Antibody recognition of a Pseudonocardia aldolase

The target was a ketohydroxyglutarate aldolase from Pseudonocardia, or possibly one domain of it. Its site comprised a helix, acidic at one end and otherwise rich in alanine, and a neighbouring strand with accessible backbone groups and several charged side chains.

Target sequence: MSGRVLVSVTDGHAIDDVAAACAAAGLQVEKVLRGVGVVVGTCDDAQRAGLAGIAGVGSVEPDREIRLPPPGSDVQ

Starting antibody Fv: VH: QVQLVESGGGVVQPGRSLRLSCASSGFTFSDYIMHWVRQPPGKGLEWVAFILSDGENQYYSDSVKGRFTISRDNSKNTVYLQMNSLRAEDTALYYCARDGDGSRYLFNLAYWGQGTLVTVSS VL: EIVLTQSPSSLSASVQDRVTITCRASQVIFSNLAWFQQKPGKAPKLLIYAADTLQSGVPSRFRGSGSGTDFTLTISSLQPEDFATYYCQQLASALSTFGGGTKVDIK

Backbone model:
């Protein structure tokens, strides 16, 4: 299952380097938020687990899991 | 003002090695990720490798992995490509290019060298 | 791996024609796409990045559009200096890839 994740970048690491390393590990980088030190992208659960081991990654948080509601539901 | 100059190309036999250099000036080299991109004569562009700004992490296309090594010397403002076990299909013009300018996007390759030609033939 | 499929592979056009080139990605890349122009014997020249942002010094007749998987480069009125090969590049993945190119020849 693929989902959007927020990858925080720790002090002492160049955010562009961390973003490129995450992309090498399968993160499809959407944007690099330099002001808050976050890389936004999309990956599956296996790729997400691998991102935590990359130098300069502080945390990897799911942005939001989107699920289709059951048929007839008024929940998006 | 940004300049990238590749060198080290030539004619070599299959199975031999070559080392390419890309000397840079006009920017703070140690701030930037650097790439090699190649173009076989009469064909399209093929990304080869990139190296992170501190030189500690390198990434390769499947076509060269295990045979090529990208490296950099930040004190000399130079990126290198060590090409081992060369094959005829490695024949190409090899460009270096600078990644990034502080924008929100990676792989913004606005600055390229003129390339150095590698010909692998017997 | 993200595969970029450009079409057409070549085209012939006259000066002042409107030219449209497409690039289709094998998976969603949002707006992480660049367009390059290359003339024989020269390094590629960046035209457009972020799918639709014109690089400084590039004439306004070039326009990029699209997002997700389907992207378009349009030249609104082709000029003699525009006869070249055009490449798309995806910018979101570590295995950065290029499309196969589109050669634009004079008719």
């Amino acid at each position: 299952m693929s989902g959007r994740v927020l990858v925080s970048v720790t002090d002492g690491h160049a955010i562009d380097d961390v973003a490129a390393a995450c992309a090498a590990a399968g993160l499809q980088v959407e944007k690099v938020l330099r002001g808050v030190g976050v890389v936004v992208g999309t990956c599956d659960d296996a790729q997400r687990a691998g991102l935590a081991g990359i130098a300069g990654v502080g945390s990897v948080e799911p942005d939001r899991e989107i699920r289709l509601p059951p048929p007839g539901s008024d929940v998006q | 003002q940004v300049q990238l100059v590749e060198s080290g190309g030539g004619v070599v036999q299959p199975g031999r090695s070559l080392r390419l250099s890309c000397a840079s000036s006009g920017f703070t080299f140690s701030d930037y990720i650097m790439h090699w991109v190649r173009q076989p004569p009469g064909k399209g562009l093929e990304w080869v490798a990139f190296i992170l700004s501190d030189g500690e992490n390198q990434y390769y296309s499947d076509s060269v992995k295990g045979r090529f090594t990208i490296s950099r010397d930040n004190s000399k403002n130079t990126v290198y490509l060590q090409m081992n076990s060369l094959r005829a299909e490695d024949t190409a013009l090899y460009y270096c290019a600078r990644d990034g300018d502080g924008s929100r996007y990676l792989f913004n390759l606005a600055y390229w060298g003129q390339g150095t030609l590698v010909t692998v033939s017997s | 791996e993200i595969v970029l499929t450009q079409s057409p592979s070549s085209l012939s056009a006259s000066v002042q024609d409107r030219v449209t080139i497409t690039c289709r990605a094998s998976q969603v890349i949002f707006s992480n796409l660049a367009w390059f122009q290359q003339k024989p014997g020269k390094a590629p020249k960046l035209l457009i990045y972020a799918a639709d942002t014109l690089q400084s010094g590039v004439p306004s007749r070039f326009r990029g559009s699209g997002s997700g998987t389907d992207f378009t480069l349009t030249i609104s009125s082709l000029q003699p200096e525009d006869f070249a090969t055009y490449y798309c590049q995806q910018l979101a993945s570590a295995l950065s890839t290029f499309g196969g190119g589109t050669k634009v020849d004079i008719k």

Binder residues carry H: for the heavy chain or L: for the light chain, and target residues have no prefix. Numbering is sequential along each chain and follows no antibody scheme. All structures were computer models, and the effects on binding were predicted from them rather than measured.

The first candidate combined H:L52I with H:L106V and was predicted to bind far worse. In the starting model, H:L52 in CDR-H2 rested against D17, while H:L106 in CDR-H3 bridged A19 of the helix and V29 of the strand. The variant could not be placed reliably on the target. Both new side chains branch next to the backbone and may have fitted less well than leucine, but the loss could not be assigned to either. The starting design remained the parent sequence, the best so far and the basis for the next candidate.

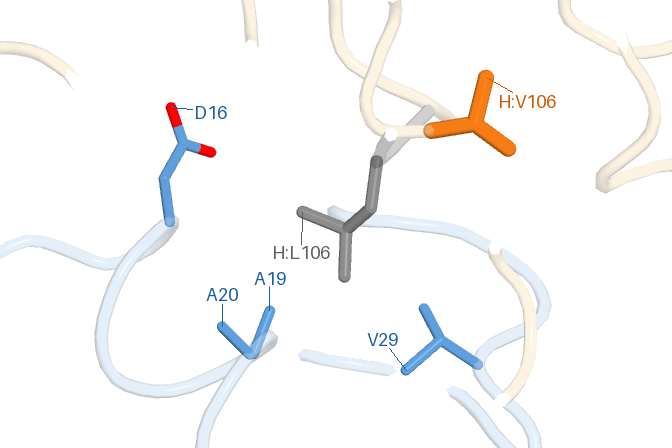
H:L106V beside D16, A19, A20 and V29, with the old side chain in gray, the new one in orange and target residues in blue. In every panel, a dashed line is a polar contact in that particular model; the discussion ignores those that don't recur across predictions.

The CDR-H3 replacement H:R104D was predicted to strengthen binding. Arginine had held a positive charge close to that of K31. Aspartate removed this pairing and preserved the backbone hydrogen bond with V32, while neighbouring H:Y105 came to lie against K31. Relief of repulsion was a likely explanation, and the candidate became the parent sequence.

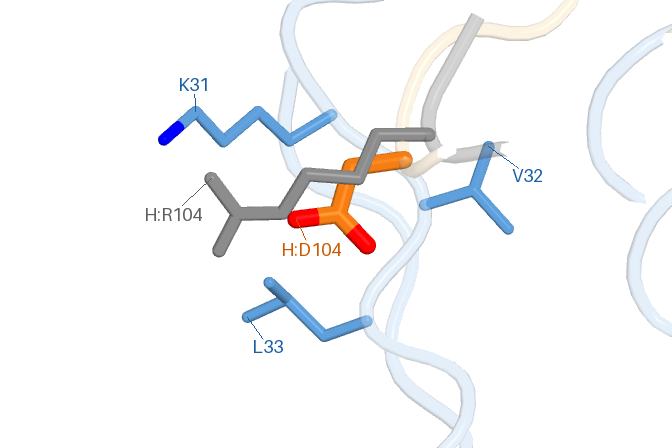
H:R104D with target residues K31, V32 and L33.

At the same position, H:D104S was predicted to be neutral. Serine made the same backbone bond with V32. Since an uncharged residue served about as well as an acidic one, the earlier gain probably came from removing arginine rather than adding a negative charge. Aspartate was retained.

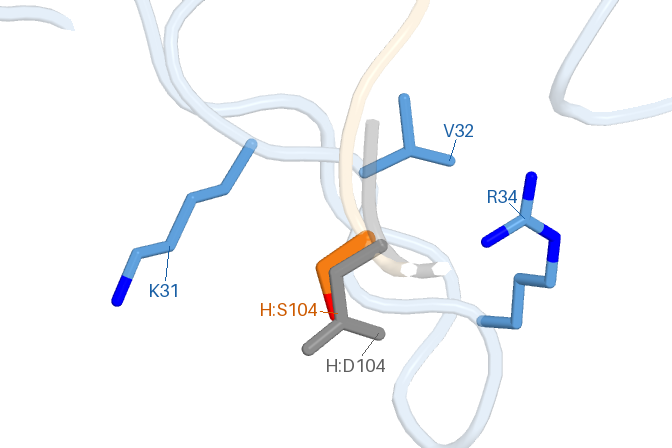
H:D104S with target residues K31, V32 and R34.

With L:I29L in CDR-L1, the modelled interaction became stronger. Both isomers only grazed Q28, but the backbone of adjacent L:F30 gained a hydrogen bond to that residue. The altered branching may have acted indirectly, by adjusting how the loop sat. The replacement was carried forward.

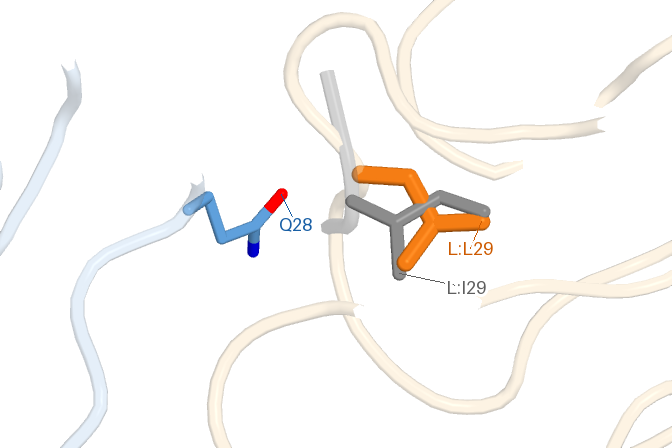
L:I29L near Q28, with the old binder superimposed on the new pose.

L:L91Q in CDR-L3 was predicted to be beneficial and also entered the parent sequence. Leucine had made no persistent target contact, and glutamine merely brushed V29. Elsewhere, L:N32 settled against E30 and hydrogen-bonded to its backbone, and H:L106 gained contact with V29. Meanwhile L:F30 lost its hydrogen bond to Q28 and its packing against Q28 and T42. This exchange suggested that the binder had found a better seat along the strand.

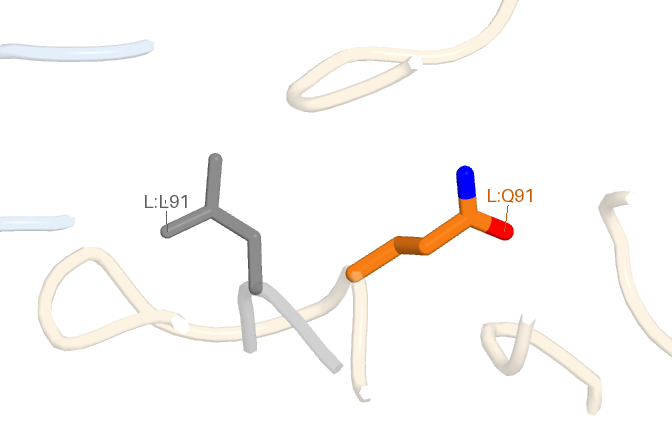
L:L91Q, with the old binder superimposed on the new pose and no target residue near enough to appear.

H:D54N in CDR-H2 left predicted binding about the same. Aspartate had been close to the similarly charged D17, whereas asparagine removed that charge and formed a backbone-mediated hydrogen bond to D17. The contacts looked more favorable and did not explain the lack of gain. The parent sequence kept aspartate.

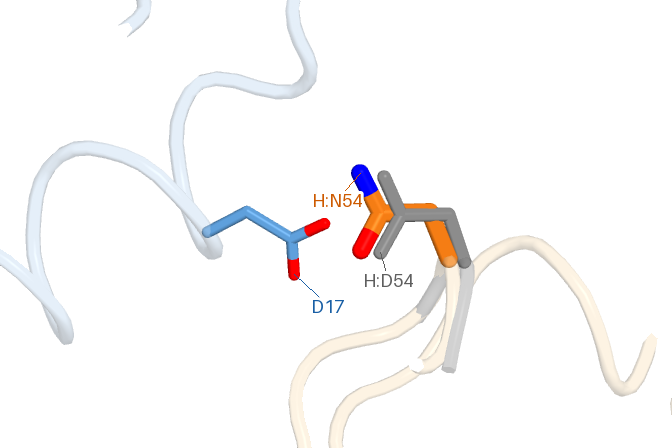
H:D54N beside target residue D17.

The candidate carrying H:Y105F was expected to bind about as well as the parent sequence. Either aromatic ring lay against K31, whose long aliphatic stem offers a packing surface. The tyrosine hydroxyl therefore seemed to contribute little, and the replacement was not adopted.

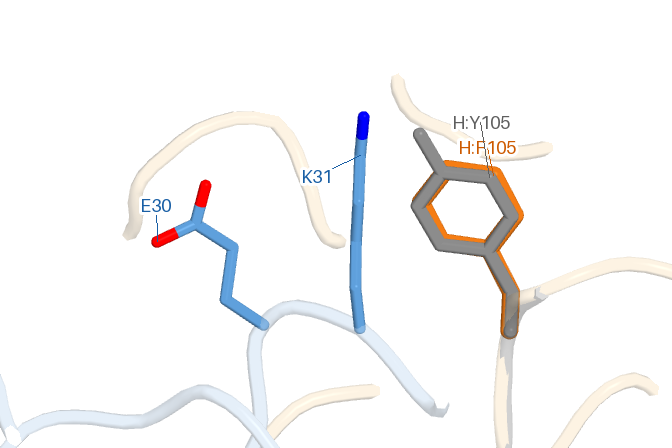
H:Y105F with target residues E30 and K31.

H:L52E was predicted to weaken binding greatly. Leucine had packed against D17, but the glutamate variant yielded no dependable model of the complex, so its contacts were unknown. A negative charge facing D16 and D17 could plausibly have caused repulsion while also removing a nonpolar surface. Leucine stayed.

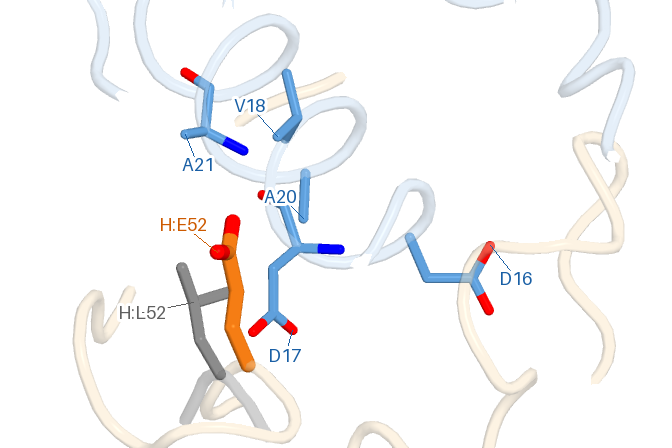
H:L52E overlaid on the earlier design's pose, with D16, D17, V18, A20 and A21.

In CDR-L1, L:V28L made no appreciable difference to the modelled interaction. Both residues hydrogen-bonded to Q28 through the backbone, a contact that need not depend on side-chain length. The parent sequence was unchanged.

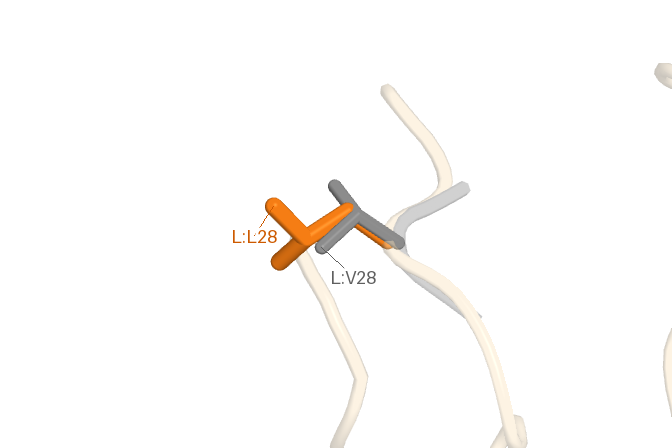
L:V28L, with no target residue near enough to appear.

The CDR-L3 replacement L:A92Q was predicted to be neutral. Glutamine preserved alanine's packing against Q28 and backbone bond with V29, and added a hydrogen bond to Q28. L:F30 also gained contact with Q28 and V29, but L:V28 lost its backbone bond to Q28. These changes may have offset one another, and alanine was kept.

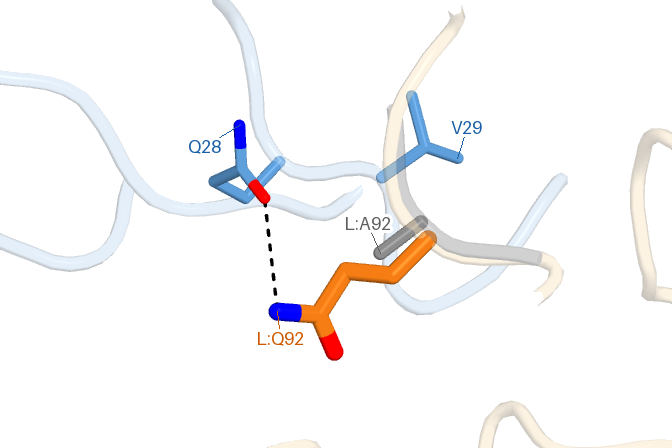
L:A92Q with target residues Q28 and V29.

A candidate pairing H:N108T in CDR-H3 with L:S96I in CDR-L3 was predicted to bind better. Neither position touched the target consistently, before or after, but H:G102 gained a backbone hydrogen bond to R34. An indirect effect on loop shape or packing was plausible, although the two contributions could not be separated. Both replacements joined the parent sequence.

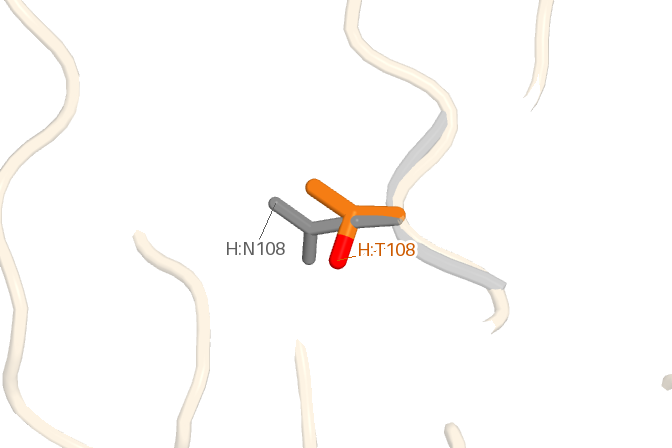
H:N108T, with no target residue close enough to be shown.

With H:L106F, the modelled interaction became much weaker. Leucine in the parent sequence nestled among D16, A19, A20 and V29. Phenylalanine touched all of these and reached V32 as well, but neighbouring H:F107 lost contact with A20. The larger, more rigid ring probably disturbed the fit where helix and strand met, and it was not kept.

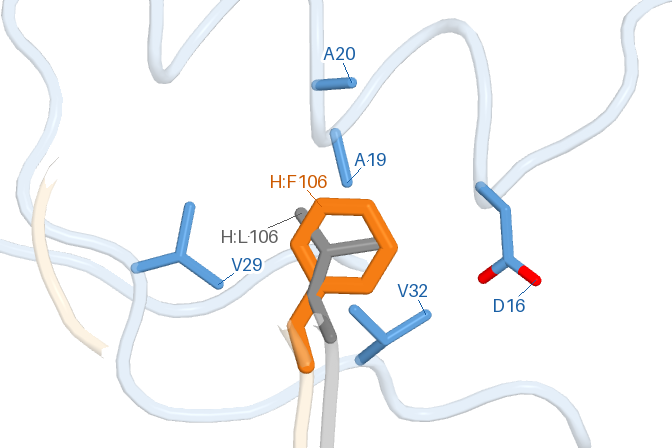
H:L106F among target residues D16, A19, A20, V29 and V32.

L:A94V in CDR-L3 was predicted to be deleterious. Valine met A23 and A24 as alanine had, but H:F107 lost its contact with A20 and L:N32 its hydrogen bond to the V29 backbone. Extra bulk against the helix may have held other parts of the binder away. Alanine remained in place.

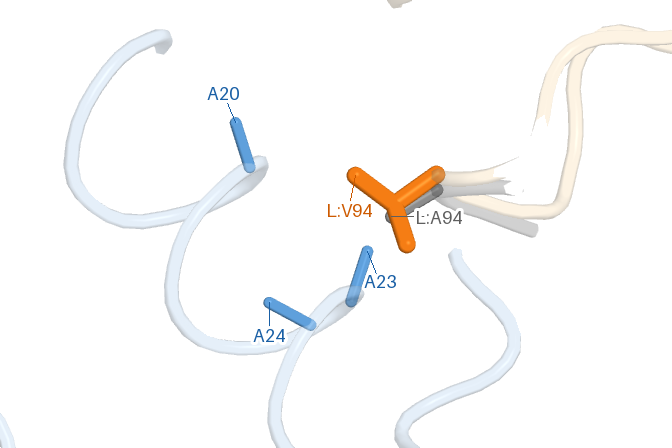
L:A94V with target residues A20, A23 and A24.

Predicted binding was essentially unchanged by H:S103N in CDR-H3. Asparagine maintained serine's backbone hydrogen bond to R34, although the bond from H:G102 to R34 disappeared. The parent sequence retained serine.

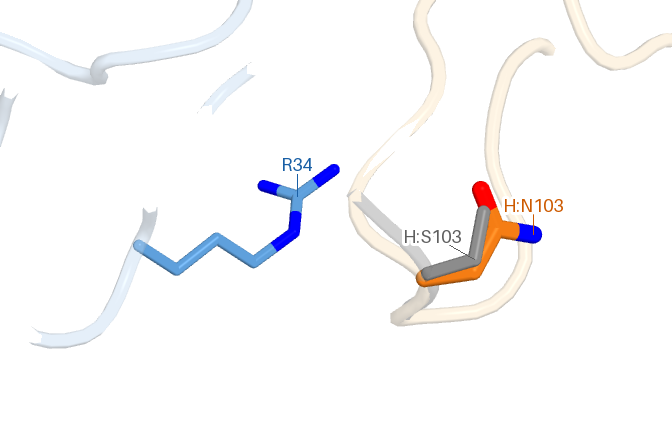
H:S103N beside target residue R34.

L:A92V left the modelled interaction about as strong as before and was not adopted. The backbone bond with V29 persisted, and L:F30 gained contact with Q28. The similar showing of alanine, glutamine and valine suggested that this position worked mainly through its backbone.

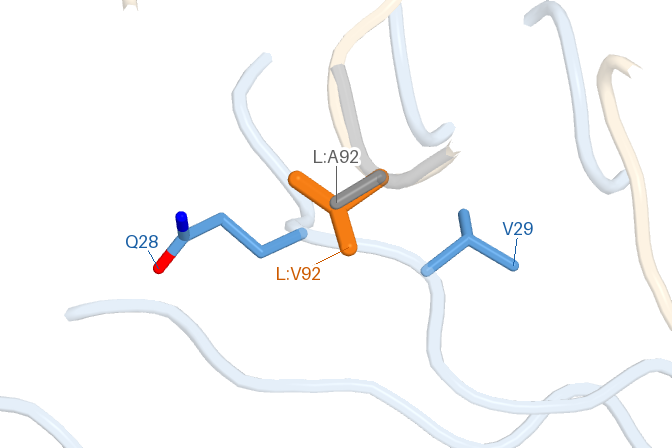
L:A92V with target residues Q28 and V29.

H:S103G was predicted to be neutral, so serine again stayed. Even without a side chain, the position kept its backbone bond to R34. The hydrogen bonds from H:G102 to R34 and from L:Q27 to Q28 were lost, which implied that neither was essential.

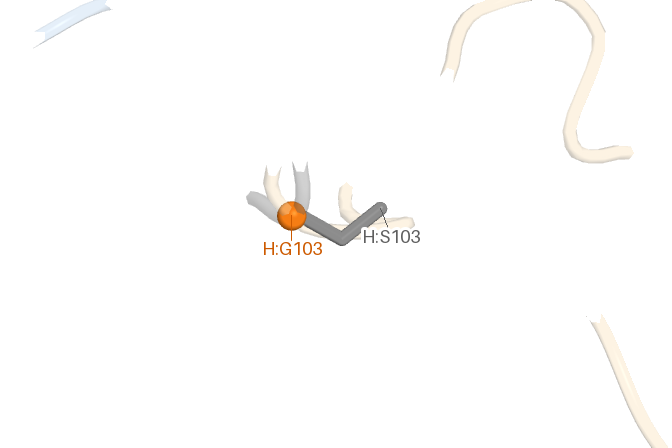
H:S103G, with no target residue close enough to be shown.

The best design overall carried H:R104D, H:N108T, L:I29L, L:L91Q and L:S96I. It was predicted to bind far better than the starting antibody, and its interface was modelled with confidence.

Final sequence: VH: QVQLVESGGGVVQPGRSLRLSCASSGFTFSDYIMHWVRQPPGKGLEWVAFILSDGENQYYSDSVKGRFTISRDNSKNTVYLQMNSLRAEDTALYYCARDGDGSDYLFTLAYWGQGTLVTVSS VL: EIVLTQSPSSLSASVQDRVTITCRASQVLFSNLAWFQQKPGKAPKLLIYAADTLQSGVPSRFRGSGSGTDFTLTISSLQPEDFATYYCQQQASALITFGGGTKVDIK

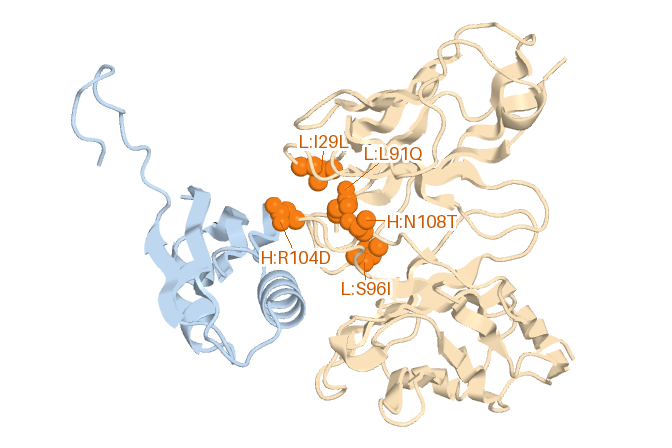
The whole final complex, with the target in pale blue, the binder in pale orange and side chains that differ from the start as orange spheres.

Against the target helix, the predictions favored closely fitted nonpolar side chains: leucine at H:52 beside D17, leucine at H:106 between helix and strand, and a small alanine at L:94 against A23 and A24. H:I33, H:F50, H:Y59 and H:F107 added packing, and H:S53 hydrogen-bonded to D17, although these positions were never varied.

Along the strand and the loop beyond it, the models relied on hydrogen bonds involving backbone groups, from L:N32 to V29 and E30, L:92 to V29, H:104 to V32 and H:103 to R34. L:92 and H:103 tolerated varied side chains, while the region near K31 favored aspartate or serine at H:104 and accepted either aromatic ring tried at H:105. At positions with little or no direct contact, the predictions preferred leucine at L:29, glutamine at L:91, and H:T108 together with L:I96. They argued against arginine at H:104, glutamate at H:52, the combination of H:L52I and H:L106V, and added bulk at H:106 or L:94.